Fitting a helical minibinder to a plant resistance protein

A helical surface that mixes greasy and charged side chains poses a chemical problem. A binder must cover the hydrocarbon closely, yet any charge it pulls out of water needs a partner to repay the cost. The target here, a putative TIR-NBS-LRR resistance protein from Trifolium pratense (possibly just one domain of it), offers such a surface, with leucine, isoleucine and valine set among acidic and basic residues.

Target sequence: MNRNESELVEQIAMDILQKLDSITSGGLERRINTYKQIAQQKLEKSLRTGNLVDMEELITTLYQLAELKLEKAKSTDDSTVWGDVLATYERIMQLKQDKWMRTFNTKDLEDLKATRNHVLYIQREQSNRKMGFRGI

Starting binder sequence: SSPREEANRAFTREVIRQLRRVRDQADDLLDYQEEVEGDEELEEEVERQAEGLKDRAERLLQAHRAVMAA

Computed backbone of the complex, before any changes:
Amino acid sequence: MNRNESELVEQIAMDILQKLDSITSGGLERRINTYKQIAQQKLEKSLRTGNLVDMEELITTLYQLAELKLEKAKSTDDSTVWGDVLATYERIMQLKQDKWMRTFNTKDLEDLKATRNHVLYIQREQSNRKMGFRGI
Amino acid sequence: SSPREEANRAFTREVIRQLRRVRDQADDLLDYQEEVEGDEELEEEVERQAEGLKDRAERLLQAHRAVMAA
Repeated sequence: MNRNESELVEQIAMDILQKLDSITSGGLERRINTYKQIAQQKLEKSLRTGNLVDMEELITTLYQLAELKLEKAKSTDDSTVWGDVLATYERIMQLKQDKWMRTFNTKDLEDLKATRNHVLYIQREQSNRKMGFRGI
Repeated sequence: SSPREEANRAFTREVIRQLRRVRDQADDLLDYQEEVEGDEELEEEVERQAEGLKDRAERLLQAHRAVMAA
């Protein structure tokens, strides 16, 4: 008796979500493109000045960019996007390695190790999705 | 029909009414998105409103599913 109305609830809700996904996906892509531009500007500045403050700003921007790309990778389940996420984190790790080699302080070493552990977590999440397993 | 069944039908119809309102708002938001293309501040507001509408639709759907499962 209420089966048709219950199906209508489901249909309307799914229609709304599908329509709005185009807006929210476009917003994520716009934010990714914005951070790519900022990261390029900060890279050029860091190379020009060679100072640690500019390096730290670049690292921060790349981390924000990597997190946005990770959000995209999870929503699209696209292996190319997953590869781009990991490549961005590899750039971050290289910069943090370079920073530690200039400072040799414990804080910078622990920061590098934390980032490495985060990458291992992301790689595990990617591997789970390839095997068709959706994490609980 | 029992009072319980009548209450469930009334709830389902209210959910449908609210979802139709949300769908109308989503359609209006899609139209507005085209009008504000290129204005970064307004595009960000459209995205925020879209997230809000998605949350409302999800809450309505889950509320309906909870009643139907009871």

The binder has 70 residues and meets the target with two helices. Every structure and binding outcome here comes from computation, with no experimental measurement behind it. Each variant makes one swap in the binder and is compared with the parent sequence, the best design up to that point.

What does Lys54Ala do in the binder's second helix? It brings a predicted gain. The lysine lies against target Leu17 and Leu20, forms a salt bridge with Asp21 and hydrogen bonds to Thr24. Alanine gives up all of these and touches target Arg30 instead. Contacts shift elsewhere too, with binder Arg23 gaining a salt bridge to target Asp15, which suggests that removing the long side chain lets the binder settle differently. This variant becomes the parent sequence.

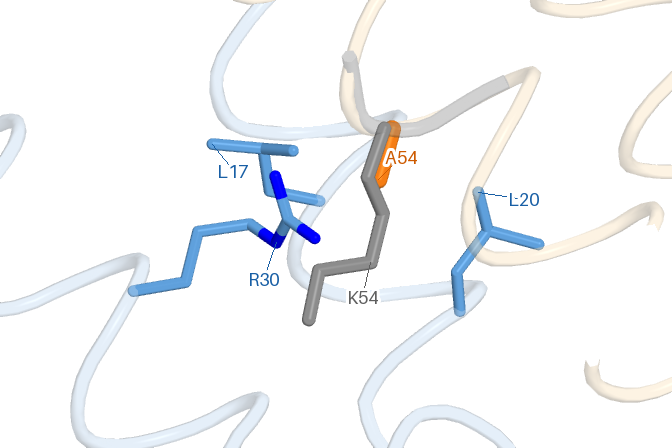
Lys54Ala near target Leu17, Leu20 and Arg30, with the old binder overlaid on the new pose, the old side chain gray, the new one orange and target residues blue. Dashes in these pictures mark polar contacts in a single prediction; the discussion ignores those that don't recur across predictions.

How does Arg13Asn fare in the first helix? Predicted binding is essentially unchanged. Arginine forms a salt bridge with target Glu5, which the shorter, neutral asparagine only grazes, and binder Ile16 also loses touch with Glu5. This ion pair seems dispensable, perhaps because water competes well for both charges. The parent sequence keeps Arg13.

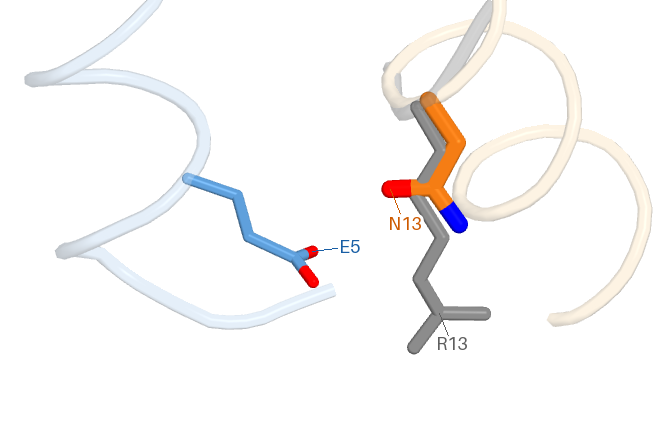
Arg13Asn beside target Glu5.

What follows from Glu51Gln in the second helix? The prediction stays about level. Both side chains rest on target Thr24 and hydrogen bond to the backbone of Ser25, while the salt bridge to target Arg30 becomes a hydrogen bond. A neutral group of the same shape apparently serves as well, and Glu51 stays.

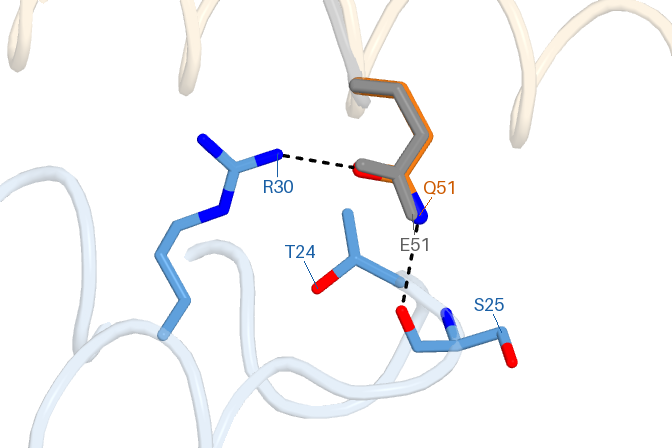
Glu51Gln with target Thr24, Ser25 and Arg30.

What about Arg65Ser, near the end of the second helix? This variant is expected to be a weaker binder. In the parent sequence, arginine lies along target Ile38 and Gln41 and hydrogen bonds to Gln41 and the Gln37 backbone. Serine keeps the Ile38 contact and a bond to Gln41 but no longer reaches Gln37. New contacts form at the binder's tail, while binder Arg23 loses target Asp15 and Lys19. Serine is probably too short for this patch, and the swap is dropped.

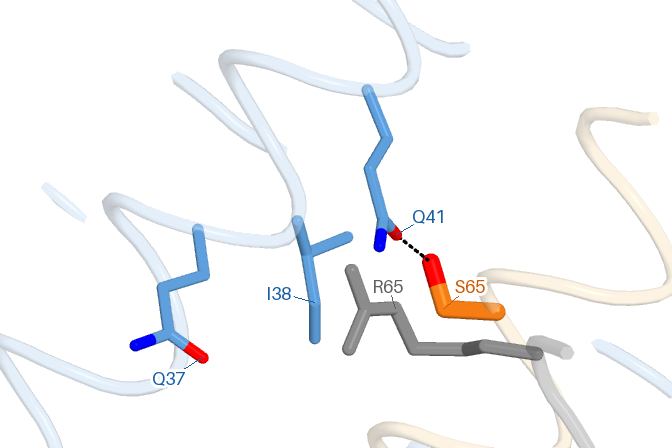
Arg65Ser with target Gln37, Ile38 and Gln41.

How does the first helix respond to Leu30Tyr? The result is a predicted loss. Tyrosine touches the same target residues as leucine, Lys19 and Ile23. Although some contacts appear nearby, binder Arg23 loses its hold on target Ile12, Asp15 and Lys19. The larger ring may nudge the helix out of position, so Leu30 remains.

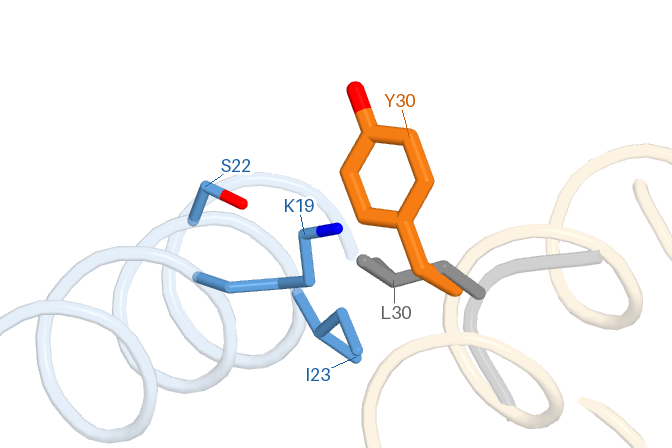
Leu30Tyr near target Lys19, Ser22 and Ile23, with the old binder overlaid on the new pose.

What happens with Ala50Asp in the second helix? It causes a large predicted loss. Alanine sits against target Ile23, whereas aspartate contacts Leu20, Ile23 and Thr24, and binder Glu51 loses its packing on Thr24. The new side chain touches more, but it puts a carboxylate against mostly greasy groups with no salt bridge in return. The cost of stripping away its water is the likely reason, and Ala50 is kept.

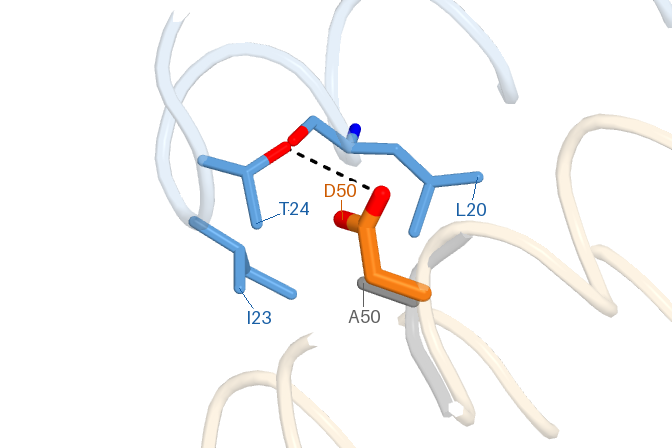
Ala50Asp against target Leu20, Ile23 and Thr24.

What is the effect of Leu19Phe, midway along the first helix? A weaker binder is expected. Both residues meet the hydrophobic patch of target Val9, Ile12, Ala13 and Ile16. With phenylalanine, however, binder Arg23 loses target Ile12 and Asp15, and binder Ala57 loses target Ile16. The rigid ring may be too bulky to let its neighbors pack, and the swap is set aside.

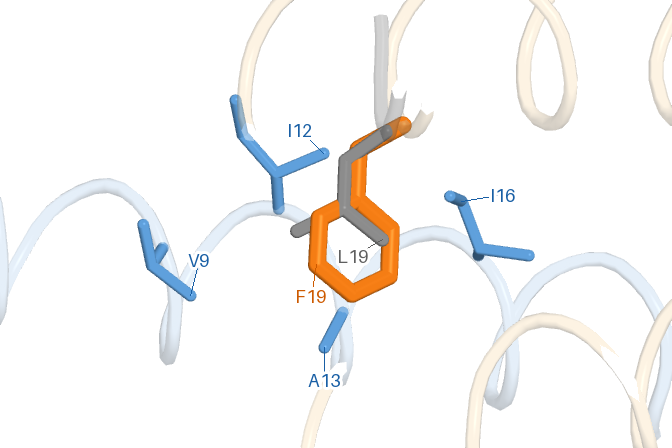
Leu19Phe among target Val9, Ile12, Ala13 and Ile16.

And Leu19Val at the same position? Predicted binding holds roughly steady. Of leucine's four target partners, valine keeps only Ile12, and a few contacts vanish elsewhere, including the salt bridge from binder Arg23 to target Asp15. The contacts do not explain why so little changes, but the position appears to tolerate a smaller side chain better than a larger one. Leu19 stays.

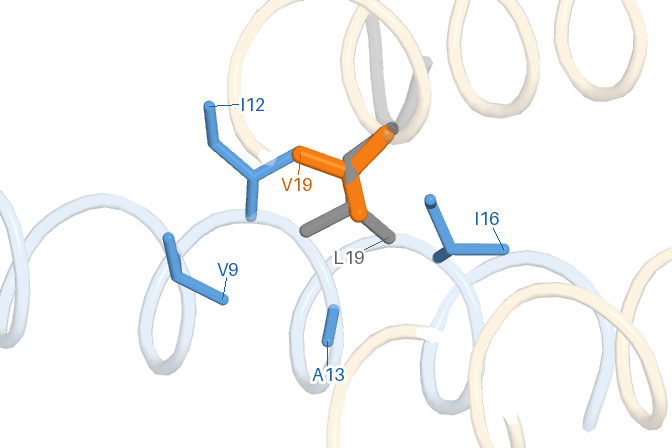
Leu19Val among target Val9, Ile12, Ala13 and Ile16.

Where does Arg20Glu, one residue further on, lead? It leads to a predicted loss. Arginine only brushes target Leu8 and Ile12, and glutamate only brushes Ile12, so direct contacts offer little explanation. The salt bridge between binder Arg23 and target Asp15 disappears, though it also does so with Val19 at no evident cost. The new negative charge might be unwelcome near the target's acidic residues. Arg20 is retained.

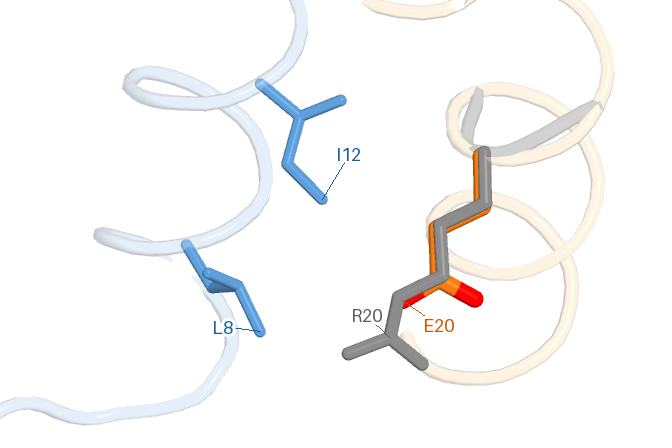
Arg20Glu near target Leu8 and Ile12.

What does Arg65Met do in the second helix? This variant is expected to be a stronger binder. Methionine gives up arginine's side-chain hydrogen bonds, but packs against target Gln37, Ile38 and Gln41 and keeps the backbone hydrogen bond to Gln41. Taken with the serine result, this suggests that the patch rewards a long side chain that can lie across it, preferably without a charge. Met65 joins Ala54 in the new parent sequence.

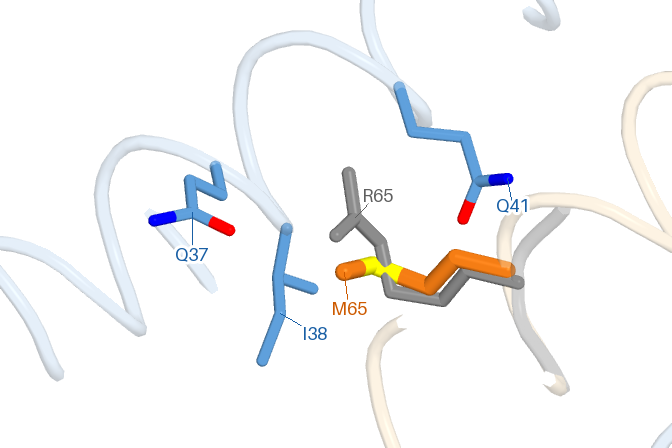
Arg65Met with target Gln37, Ile38 and Gln41.

How does Asp27Trp turn out in the first helix? There is no clear predicted change. Aspartate touches target Lys19 and forms a salt bridge with it, while tryptophan keeps only the packing. Binder Arg23 also loses contact with target Ile12 and Lys19. The ring lying against the lysine may offset these losses, but it brings no advantage, and Asp27 stays.

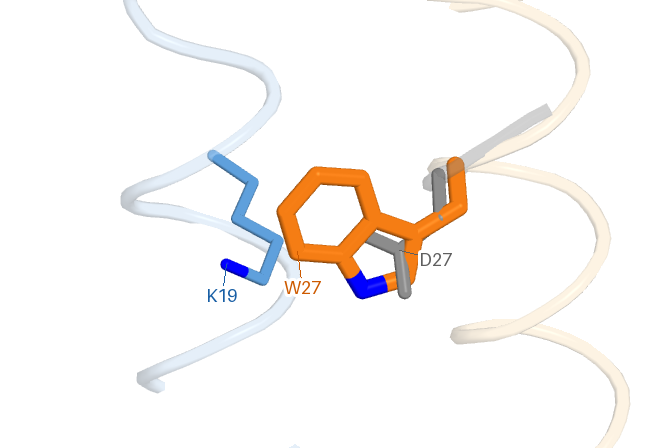
Asp27Trp beside target Lys19.

What comes of Ala54Asp in the second helix? A predicted loss follows. Alanine touches only target Arg30, whereas aspartate forms a salt bridge with it and also presses against Leu17 and Leu20. Several binder residues gain contact with target Ile23, but binder Met65 loses target Gln37. Both lysine and aspartate trail alanine here despite their salt bridges, so a charged group beside these two leucines probably costs more than it returns. Ala54 is kept.

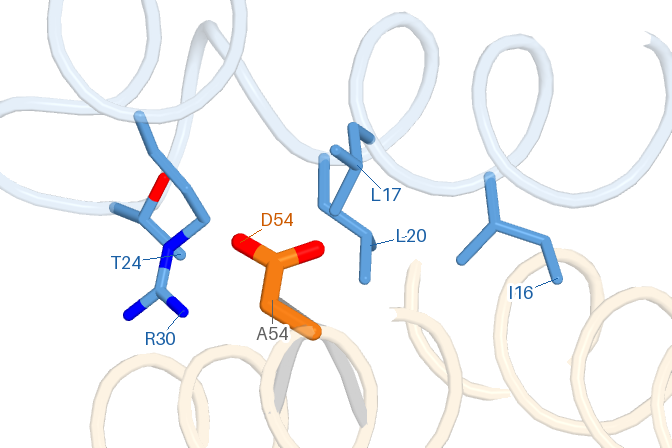
Ala54Asp with target Ile16, Leu17, Leu20, Thr24 and Arg30.

How does Ala50Glu compare, a turn earlier in that helix? It is expected to be a weaker binder than the parent sequence. Glutamate adds target Leu20 to alanine's contact with Ile23, and binder Leu30 shifts from target Lys19 to Leu20 and Ile23. Again an acid lies on hydrocarbon without a salt bridge. The penalty is less severe than aspartate's was against the earlier parent, perhaps because a longer chain can turn its charge toward water. Ala50 remains.

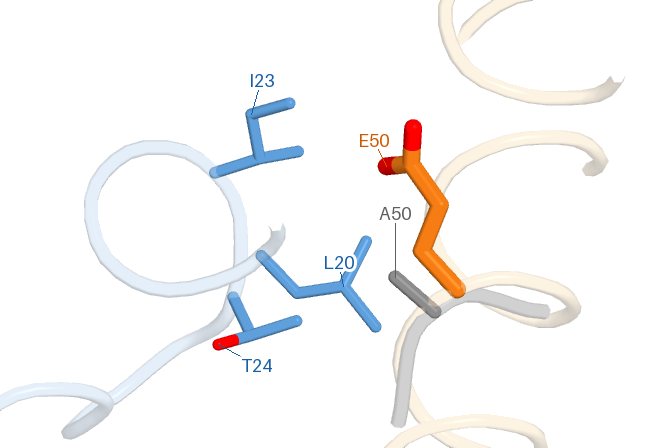
Ala50Glu against target Leu20, Ile23 and Thr24.

What does Glu47Gln change in the second helix? It makes little predicted difference. Glutamate just skims the target loop of Ile23, Thr24 and Ser25, and glutamine settles onto Ile23. This position seems too peripheral for the extra contact to count, and the swap is not carried forward.

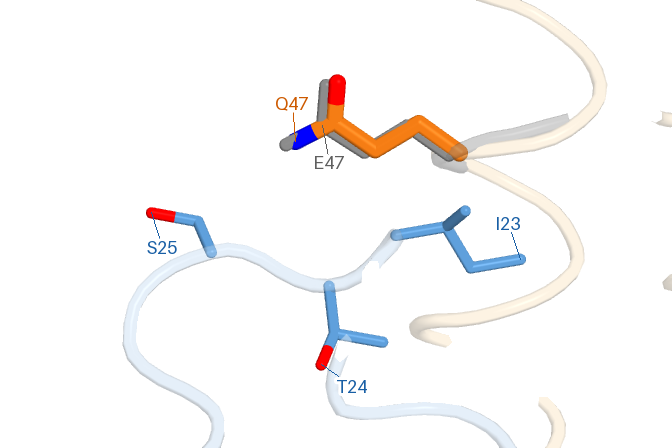
Glu47Gln near target Ile23, Thr24 and Ser25.

What is the outcome of Arg23Met in the first helix? Predicted binding is about the same. Arginine lies across target Ile12, Ile16 and Lys19 and forms a salt bridge with Asp15. Methionine packs against Asp15, Ile16 and Lys19 with no ion pair. Much of arginine's value here may therefore lie in its long hydrocarbon stem. The parent sequence keeps Arg23.

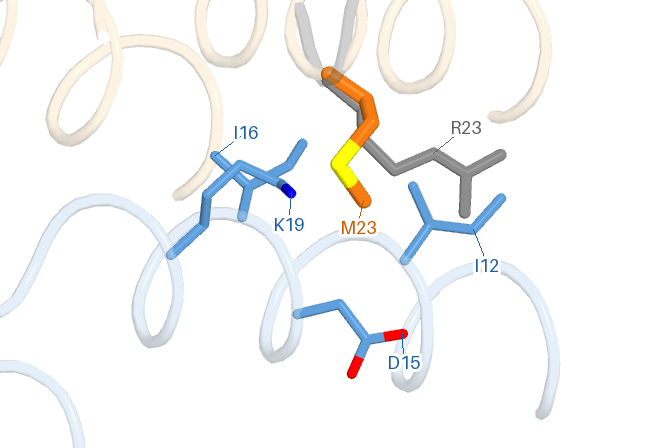
Arg23Met with target Ile12, Asp15, Ile16 and Lys19.

How does Gln62Phe play out in the second helix? The prediction hardly moves. A hydrogen bond to target Gln37 gives way to ring packing on Thr34 and Gln37, while binder Leu61 loses contact with target Glu10. The exchange looks roughly even, and Gln62 stays.

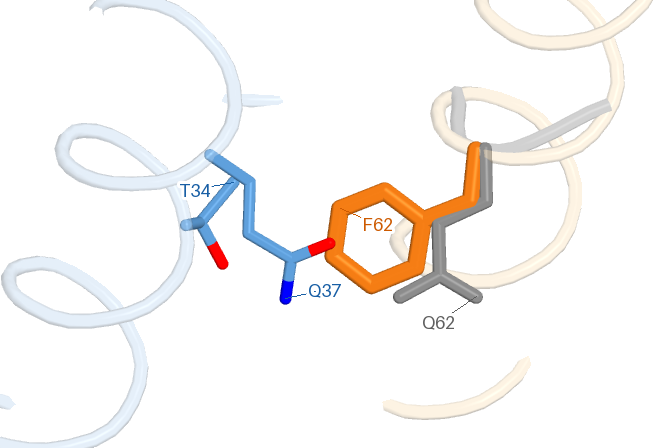
Gln62Phe beside target Thr34 and Gln37.

And Leu61Ile next door? It shows neither a predicted gain nor a loss. Both isomers contact target Glu10, Ala13 and Ile38, so the position of the branch seems unimportant at this spot. Leu61 is retained.

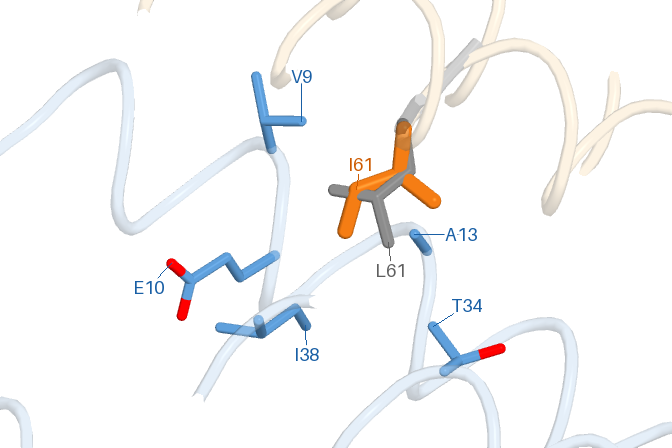
Leu61Ile among target Val9, Glu10, Ala13, Thr34 and Ile38.

What does Leu53Gly do in the middle of the second helix? Expected binding stays close to that of the parent sequence. Leucine only grazes target Leu20, and glycine has similarly faint contact with Ile16 and Leu20, so little interface is at stake. Glycine generally destabilizes helices, a cost that a binding prediction may not reflect. Leu53 stays.

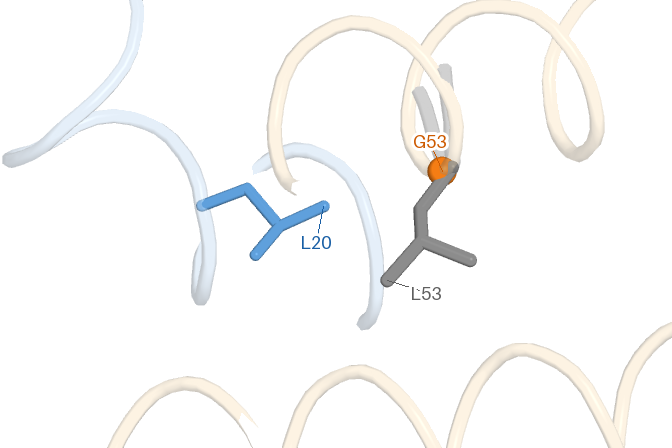
Leu53Gly near target Leu20.

What about Met68Asn at the binder's tail? It is neutral in the prediction. Methionine makes only glancing contact with target Met1, Ser6 and Gln41, and asparagine with the latter two. Neither seems to contribute much, and Met68 is kept.

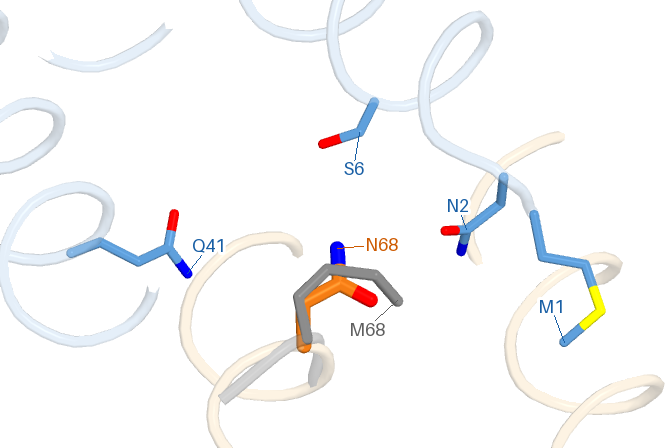
Met68Asn near target Met1, Asn2, Ser6 and Gln41.

The best design overall carries Lys54Ala and Arg65Met. It is expected to be a much stronger binder than the starting design, and its interface is predicted with confidence.

Final binder sequence: SSPREEANRAFTREVIRQLRRVRDQADDLLDYQEEVEGDEELEEEVERQAEGLADRAERLLQAHMAVMAA

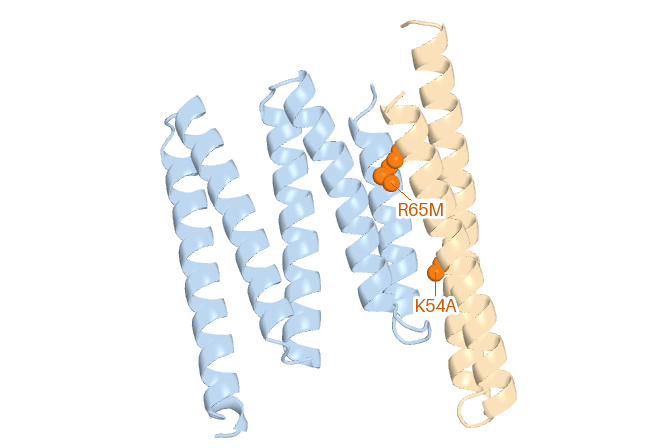
The final complex, with the target pale blue, the binder pale orange and the side chains that differ from the start shown as orange spheres.

The predictions favor a binder that covers the target's hydrophobic stripe, from Leu8 and Val9 through Ile12, Ala13, Ile16, Leu17 and Leu20 to Ile23, and also reaches the patch around Ile38. Binder Val15, Ile16, Leu19, Val22, Ala26 and Ala57 supply much of that cover, though of these only position 19 is varied. It suits leucine or valine, while position 61 accepts leucine or isoleucine and position 30 prefers leucine to tyrosine. Positions 50 and 54 do best with small, uncharged alanine, and position 65 with long, nonpolar methionine against target Gln37, Ile38 and Gln41.

The salt bridges from binder positions 13, 23, 27 and 51 can each be given up singly with little predicted effect, and the swaps at fringe positions 47, 53 and 68 matter just as little. What the predictions disfavor is an acid at binder position 50 or 20, either charge at 54, an aromatic ring at 19 or 30, and a side chain as short as serine at 65.